A nanobody against a helix and loop site on a UPF0102 protein

A surface that mixes hydrocarbon with charge poses a double problem: a binder must cover the oily side chains while leaving the polar groups with water or a new partner. The UPF0102 protein SAMN05216289_12260, from Pseudomonadota, presented such a surface across a helix and neighboring strands and loops. All structures and binding outcomes here were computed, not measured.

Target sequence: MRSTGALFEDIALAHAQRDGLQLIARNFNCRFGELDLVMRDRDVVVFLEVRYRRSQGFGGGLDSVSAAKRDRLSKAASLFLQANPALGRQPCRFDVMAIGGTPDSPSIDWRRNAFDTQ

Starting nanobody: QVQLVESGGGLVQAGGSLRLSCAASGSVSGIEVVGWYRQAPGKERELVAAIIIETGLTYYADSVKGRFTISRDNAKNTVYLQMNSLKPEDTAVYYCAAQLEGEKELYWGQGTQVTVSS

Predicted structure:
């Protein structure tokens, strides 16, 4: 079960596909948590975290993925790649797509390579 | 729990207009985002438009951008889809879906048929 709901995921998926990315998998669950969207950008496997920013007092979803969350995503990505050996030799990256904002400040904000796993 | 009832579908000539309504009842205060999906025979259900209830931010699929307008009337707990310049390719069953705060699954209406004749 994910912190971001299915409709926000559908918005993010459509946005990424418009930019040419292809869906590999969604909602991969494991003991470390869930990978929202796994996409392909040419030869790169992209783990795309979808966020909805509801509170004005939080930092943007792009800047506020906690160290604990990054660790869980990295571990989940490793399990995903082990379960999909054909993908395991390809480069990968982590992206964050933050959906939110105000009526006057549009806010689908896509940060490519949002964090390193090392 | 939330119930969604769509109305406003029907048969229309190409180039015409229809307005769909999605009336929500039940625990409506928790609704975060409402979307319109459509499904043509033999095709997968696709997101057409969405509106974030708190902010009024909208999303549109490329195939309908500029022709369809999603809007809300929070006093009536109703979301509308104004469909202009209709094309035969818009023929589908249109579904309203809502995502509630803290819930990952969507609530769906029963659907309303839109048929655009050439």
């Amino acid at each position: 079960m994910r912190s971001t709901g299915a409709l926000f995921e559908d918005i993010a998926l459509a946005h990424a596909q418009r930019d040419g990315l292809q869906l590999i998998a969604r909602n991969f669950n494991c003991r470390f948590g869930e990978l929202d969207l796994v996409m392909r950008d040419r030869d790169v496997v992209v783990f795309l975290e979808v966020r909805y920013r509801r509170s004005q007092g939080f930092g943007g979803g792009l800047d506020s993925v906690s160290a604990a969350k990054r660790d869980r995503l990295s571990k989940a990505a490793s399990l995903f790649l082990q379960a999909n050996p054909a993908l395991g030799r390809q480069p990968c990256r982590f992206d964050v797509m933050a959906i939110g904002g105000t009526p006057d400040s549009p806010s689908i904000d896509w940060r490519r390579n949002a964090f390193d796993t090392q | 729990q939330v119930q969604l009832v769509e109305s406003g579908g029907g048969l229309v000539q190409a180039g015409g207009s229809l307005r769909l309504s999605c009336a929500a009842s039940g625990s409506v205060s928790g609704i975060e985002v409402v979307g319109w999906y459509r499904q043509a025979p033999g095709k997968e259900r696709e997101l057409v438009a969405a509106i974030i209830i708190e902010t009024g931010l909208t999303y549109y699929a490329d195939s309908v951008k500029g022709r369809f307008t999603i809007s809300r009337d929070n006093a009536k707990n109703t979301v509308y889809l104004q469909m202009n310049s209709l094309k035969p390719e818009d023929t589908a069953v249109y579904y309203c879906a809502a995502q509630l705060e803290g819930e990952k699954e969507l609530y769906w209406g029963q659907g309303t048929q839109v048929t655009v004749s050439s």

Residues are numbered sequentially along each chain, rather than by an antibody scheme. Each round made one mutation in the nanobody, starting from the best design so far and compared with it.

The first round changed Glu103 to Ile in CDR3, where the glutamate had only grazed target Gly5. The ranking stayed about the same, and glutamate was kept. Isoleucine made equally little contact, suggesting that the position was too peripheral for its charge to matter.

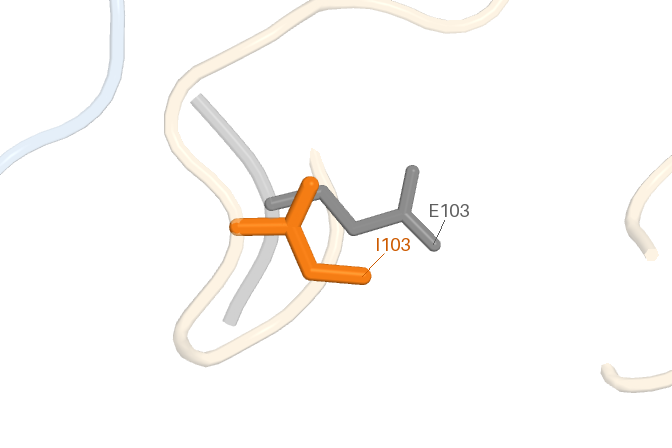
Glu103 to Ile, old side chain gray and new orange, with no target residue (blue in other close-ups) near enough to draw. Here and below, any dashes link polar atoms that lie close in one sampled model; the description keeps to bonds found in a majority of the models.

Next came Ala97 to Asp, at a CDR3 position just within reach of target Leu7. The calculation strongly disfavored it. No reliable pose emerged, so new contacts could not be assigned, but burying a carboxylate beside leucine would plausibly strip away its water without supplying a partner.

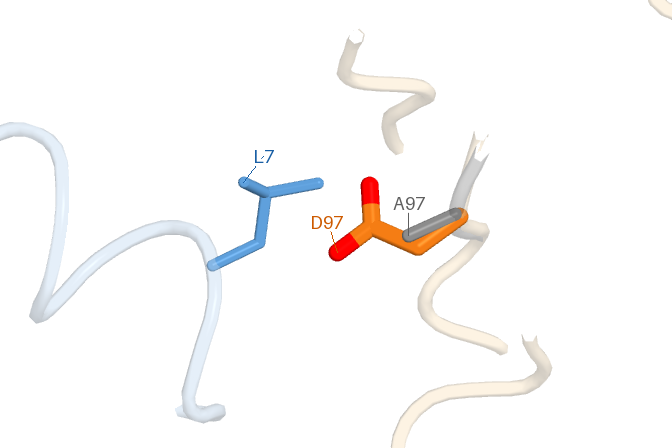
Ala97 to Asp beside target Leu7, with the variant laid onto the earlier design's pose.

The same alanine, with its marginal contact, was then tested as Ala97 to His. This ranked worse and was dropped. Histidine did pack against target Leu7, but binder Gln99 and Lys104 lost their hydrogen bonds to the backbone of target Ala6, and binder Leu106 lost its packing there. The ring probably displaced the neighboring parts of CDR3.

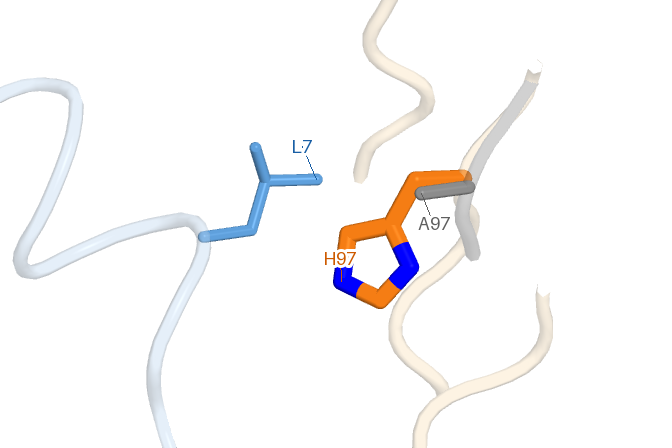
Ala97 to His, shown with target Leu7.

In CDR2, Leu57 to Phe replaced a side chain that only brushed target Gly100, Pro106 and Ser107. Predicted to bind more tightly, this became the best design so far. Phenylalanine lay against target Pro106, Ser107 and Ile108, while binder Ile52 reached target Ile99 and binder Gln99 gained a hydrogen bond to the backbone of target Phe8. The broad ring seemed to fill space that leucine had left open.

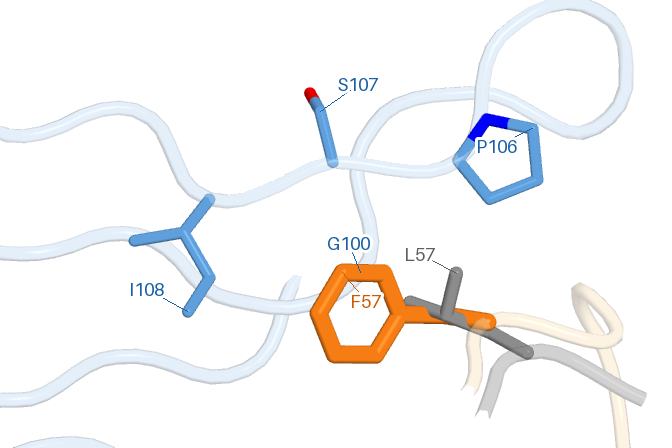
Leu57 to Phe with target Gly100, Pro106, Ser107 and Ile108.

Ile52 to His altered a CDR2 residue nestled against target Phe8, Tyr52 and Ile99. The mutation was expected to hurt, and isoleucine stayed. Histidine kept the aromatic neighbors but lost Ile99, and binder Glu32 and Glu54 lost their interactions with target Tyr52. A polar ring probably suited this hydrophobic cluster less well.

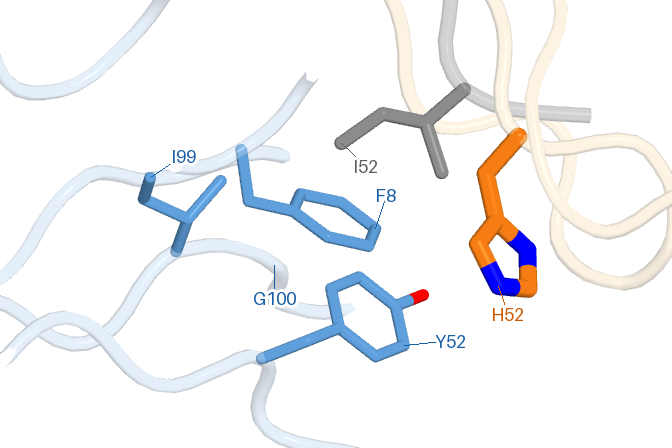
Ile52 to His with target Phe8, Tyr52, Ile99 and Gly100.

Phe57 to Ile exchanged the ring resting on target Pro106, Ser107 and Ile108 for a branched chain. By the model, the variant was less likely to bind, and it was set aside. Isoleucine retained Pro106 but otherwise met target Gly101, Thr102 and Pro103, apparently unable to span the distance to Ile108.

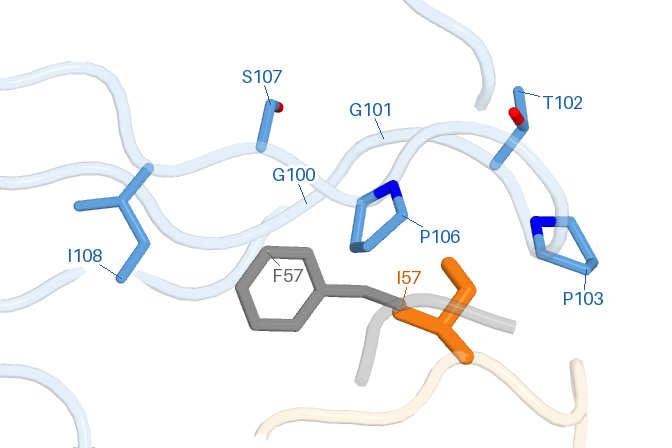
Phe57 to Ile with target Gly100 through Pro103 and Pro106 through Ile108.

Ala97 to Val returned to the alanine at the fringe of target Leu7. The calculation favored it, and valine was carried forward alongside Phe57. It still scarcely touched Leu7, so the contacts did not explain the gain. A modest nonpolar addition may have firmed up local packing without the charge of aspartate or the bulk of histidine.

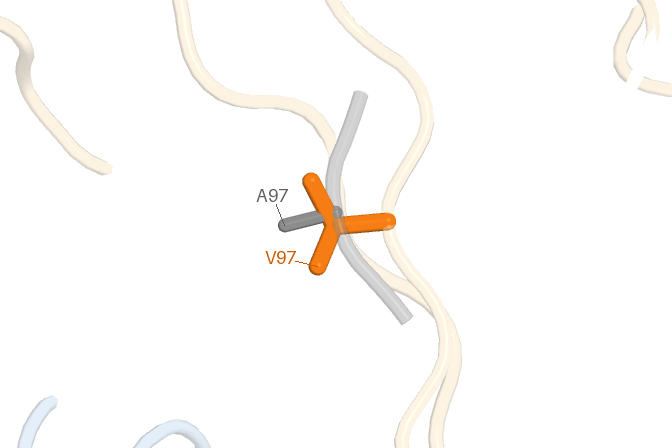
Ala97 to Val, with no target residue close enough to be drawn.

The next round made Tyr59 to Arg in CDR2, where the ring covered Ile11 and Ala14 of the target helix. It ranked far worse and was discarded. The variant could not be placed on the target with confidence. A flexible, charged side chain was presumably a poor cover for this nonpolar patch, and nearby target Arg18 may have repelled it.

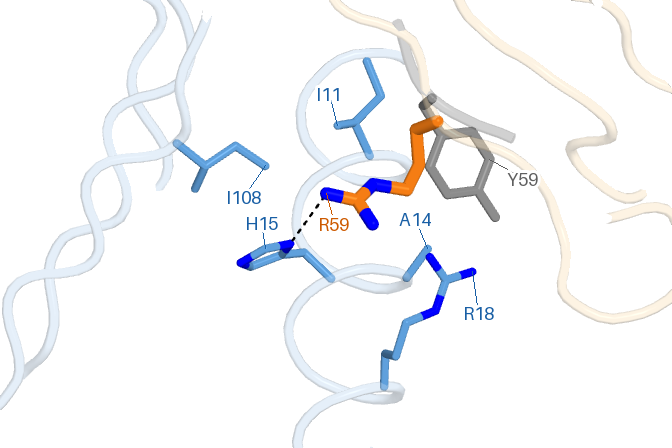
Tyr59 to Arg with target Ile11, Ala14, His15, Arg18 and Ile108.

Thr55 to Tyr enlarged a CDR2 residue that lay along the target loop from Gly100 to Pro103 and hydrogen-bonded to the Gly100 backbone. Predicted binding was much weaker, so threonine remained. Tyrosine still covered the loop, reached target Ser55 and bonded instead to the backbone of target Arg53 and Gly101. However, binder Ile52 and Phe57 both lost target Ile99, suggesting that the larger residue made its contacts at the expense of the hydrophobic packing beside it.

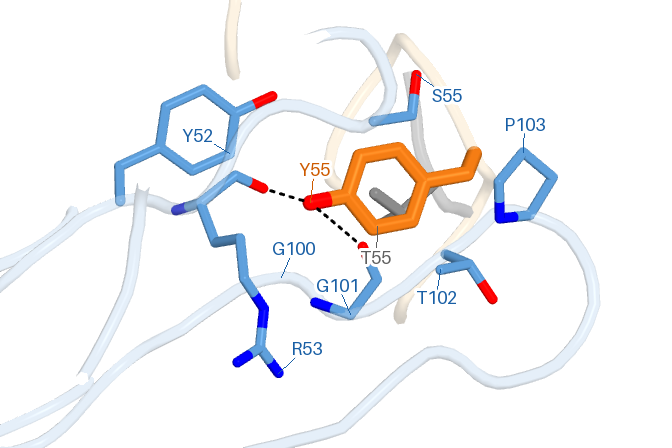
Thr55 to Tyr with target Tyr52, Arg53, Ser55 and Gly100 through Pro103.

Thr55 to Ser removed a methyl group from the same loop-binding threonine. This was disfavored and was not kept. Serine preserved the hydrogen bond to target Gly100 but packed only against Thr102. Threonine therefore seemed to offer both a hydroxyl and about as much hydrocarbon as the loop could use.

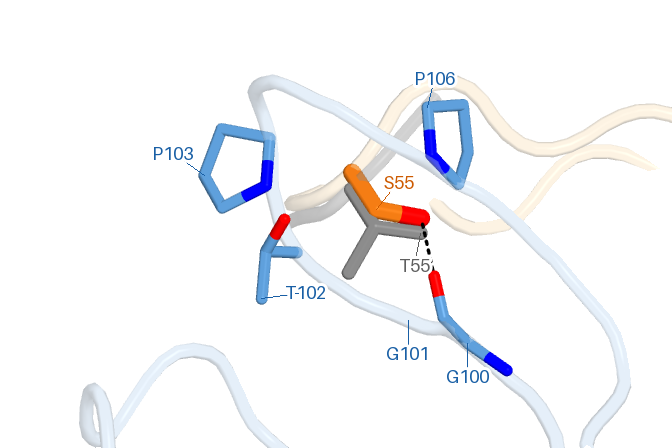
Thr55 to Ser with target Gly100 through Pro103 and Pro106.

Gln99 to Asn shortened a CDR3 residue that touched target Gly5, Leu7 and Phe8 and hydrogen-bonded to the backbone of Ala6 and Leu7. The variant ranked better and became the best design so far. Asparagine kept those bonds while packing only against Gly5. Backbone groups at the start of a helix lack their usual partners, and the shorter amide may have met them with less crowding.

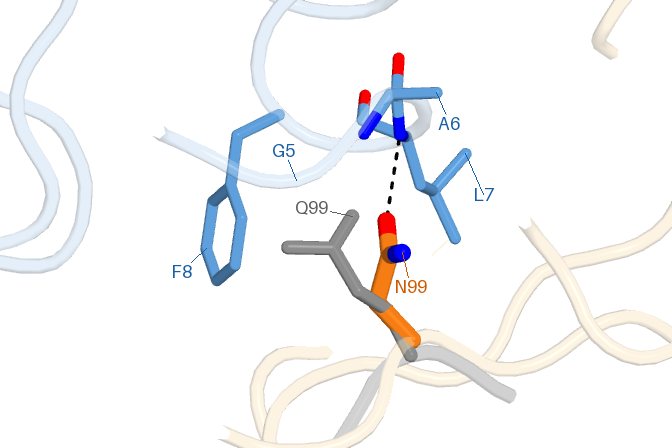
Gln99 to Asn with target Gly5, Ala6, Leu7 and Phe8.

Glu101 to Asp shortened another CDR3 residue, one that leaned on target Arg54 and formed a salt bridge with it. Predicted binding was essentially unchanged, and glutamate stayed. Aspartate held Arg54 and added a bridge to target Arg2, but an extra ion pair may be worth little where water competes for both charges.

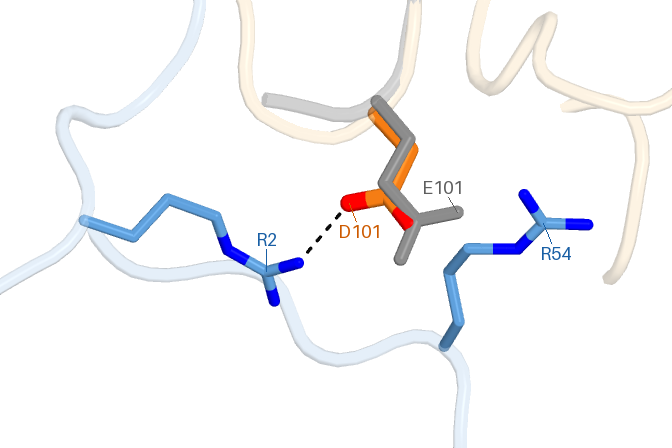
Glu101 to Asp with target Arg2 and Arg54.

Gly35 to Leu added a side chain at a CDR1 position that had hardly met target Leu7. The model made binding far less likely, and glycine was retained. The new leucine packed against Leu7, but binder Tyr37 and Leu47 lost their hold on it. The room left by glycine probably let the target leucine settle against the framework, a fit that new contacts elsewhere did not replace.

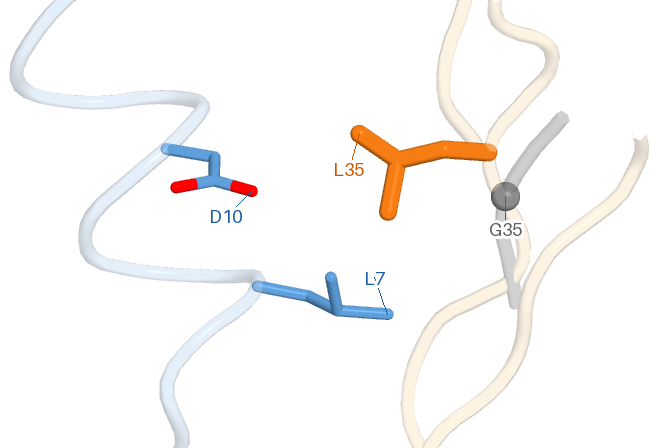
Gly35 to Leu with target Leu7 and Asp10.

Phe57 to Val replaced a ring that by now contacted target Ile99 and Gly100 as well as Pro106, Ser107 and Ile108. It was expected to hurt greatly and was dropped. Valine reached only target Thr102, Pro103 and Pro106, and binder Thr55 lost its hydrogen bond to target Gly100. As with isoleucine here, binder Ile52 also lost target Ile99, suggesting that the ring helped seat its CDR2 neighbors.

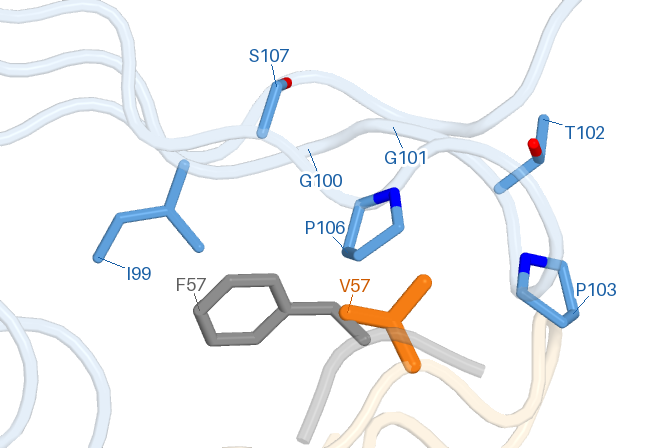
Phe57 to Val with target Ile99 through Pro103, Pro106 and Ser107.

Tyr59 to Ile put an aliphatic residue where the ring covered target Ile11 and Ala14. The calculation disfavored this heavily, leaving tyrosine in place. Isoleucine touched only Ile11, while binder Leu47 lost target Leu7 and binder Thr55 lost target Gly100. Taken with the arginine result, this implied that the ring's shape and reach mattered beyond hydrophobicity alone.

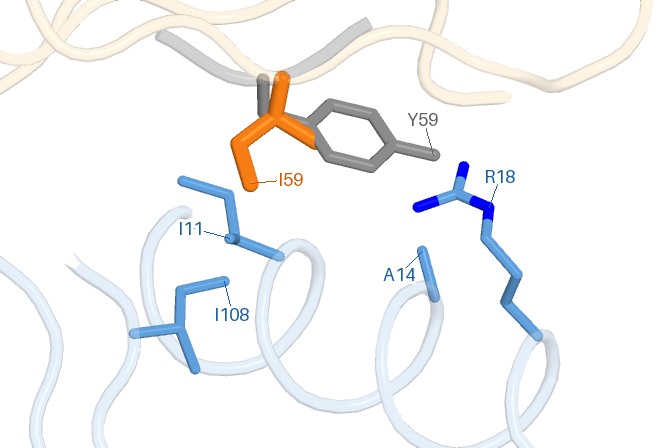
Tyr59 to Ile with target Ile11, Ala14, Arg18 and Ile108.

Leu106 to Trp enlarged a CDR3 residue resting against target Leu7. The variant was predicted to bind more weakly and was not adopted. Tryptophan covered both Ala6 and Leu7, but binder Asn99 and Lys104 lost their hydrogen bonds to target Ala6, and Lys104 lost a salt bridge with target Glu9. Added bulk again seemed to disturb the polar contacts at the start of the helix.

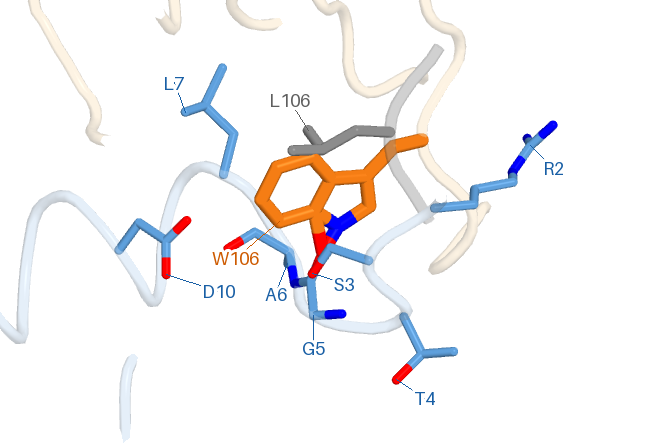
Leu106 to Trp with target Arg2 through Leu7 and Asp10.

The best design overall combined Leu57 to Phe, Ala97 to Val and Gln99 to Asn. It ranked far better than the starting nanobody, and its interface was predicted with confidence.

Final nanobody: QVQLVESGGGLVQAGGSLRLSCAASGSVSGIEVVGWYRQAPGKERELVAAIIIETGFTYYADSVKGRFTISRDNAKNTVYLQMNSLKPEDTAVYYCVANLEGEKELYWGQGTQVTVSS

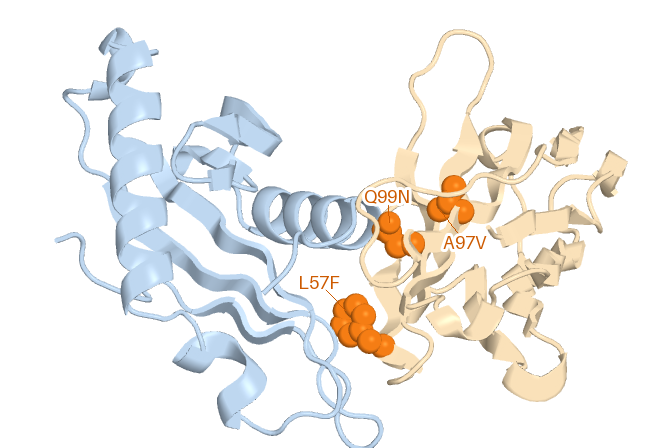
The final complex, target pale blue and binder pale orange, with side chains that differ from the start as orange spheres.

The predictions favored a binder that covered target Leu7, Phe8 and Ile11 with hydrophobic side chains, here Val33, Tyr37, Leu47, Ala50, Ile52 and Leu106, with Gly35 leaving room. They preferred aromatic rings at binder positions 57 and 59, threonine at 55 against the target loop, a compact nonpolar valine at 97, and a short amide at 99 for the helix backbone. Around this core, binder Glu32 and Glu101 paired with target Arg54, binder Asp62 with target Arg18, and binder Lys104 with target Glu9 and Glu34, although a further salt bridge brought no evident benefit.

The calculation disfavored aspartate or histidine at binder position 97, histidine at 52, serine at 55, loss of either ring at 57 or 59, and added bulk at 35, 55 or 106. At this site, a larger side chain was generally a poor trade when its new contacts came at the cost of those its neighbors already made.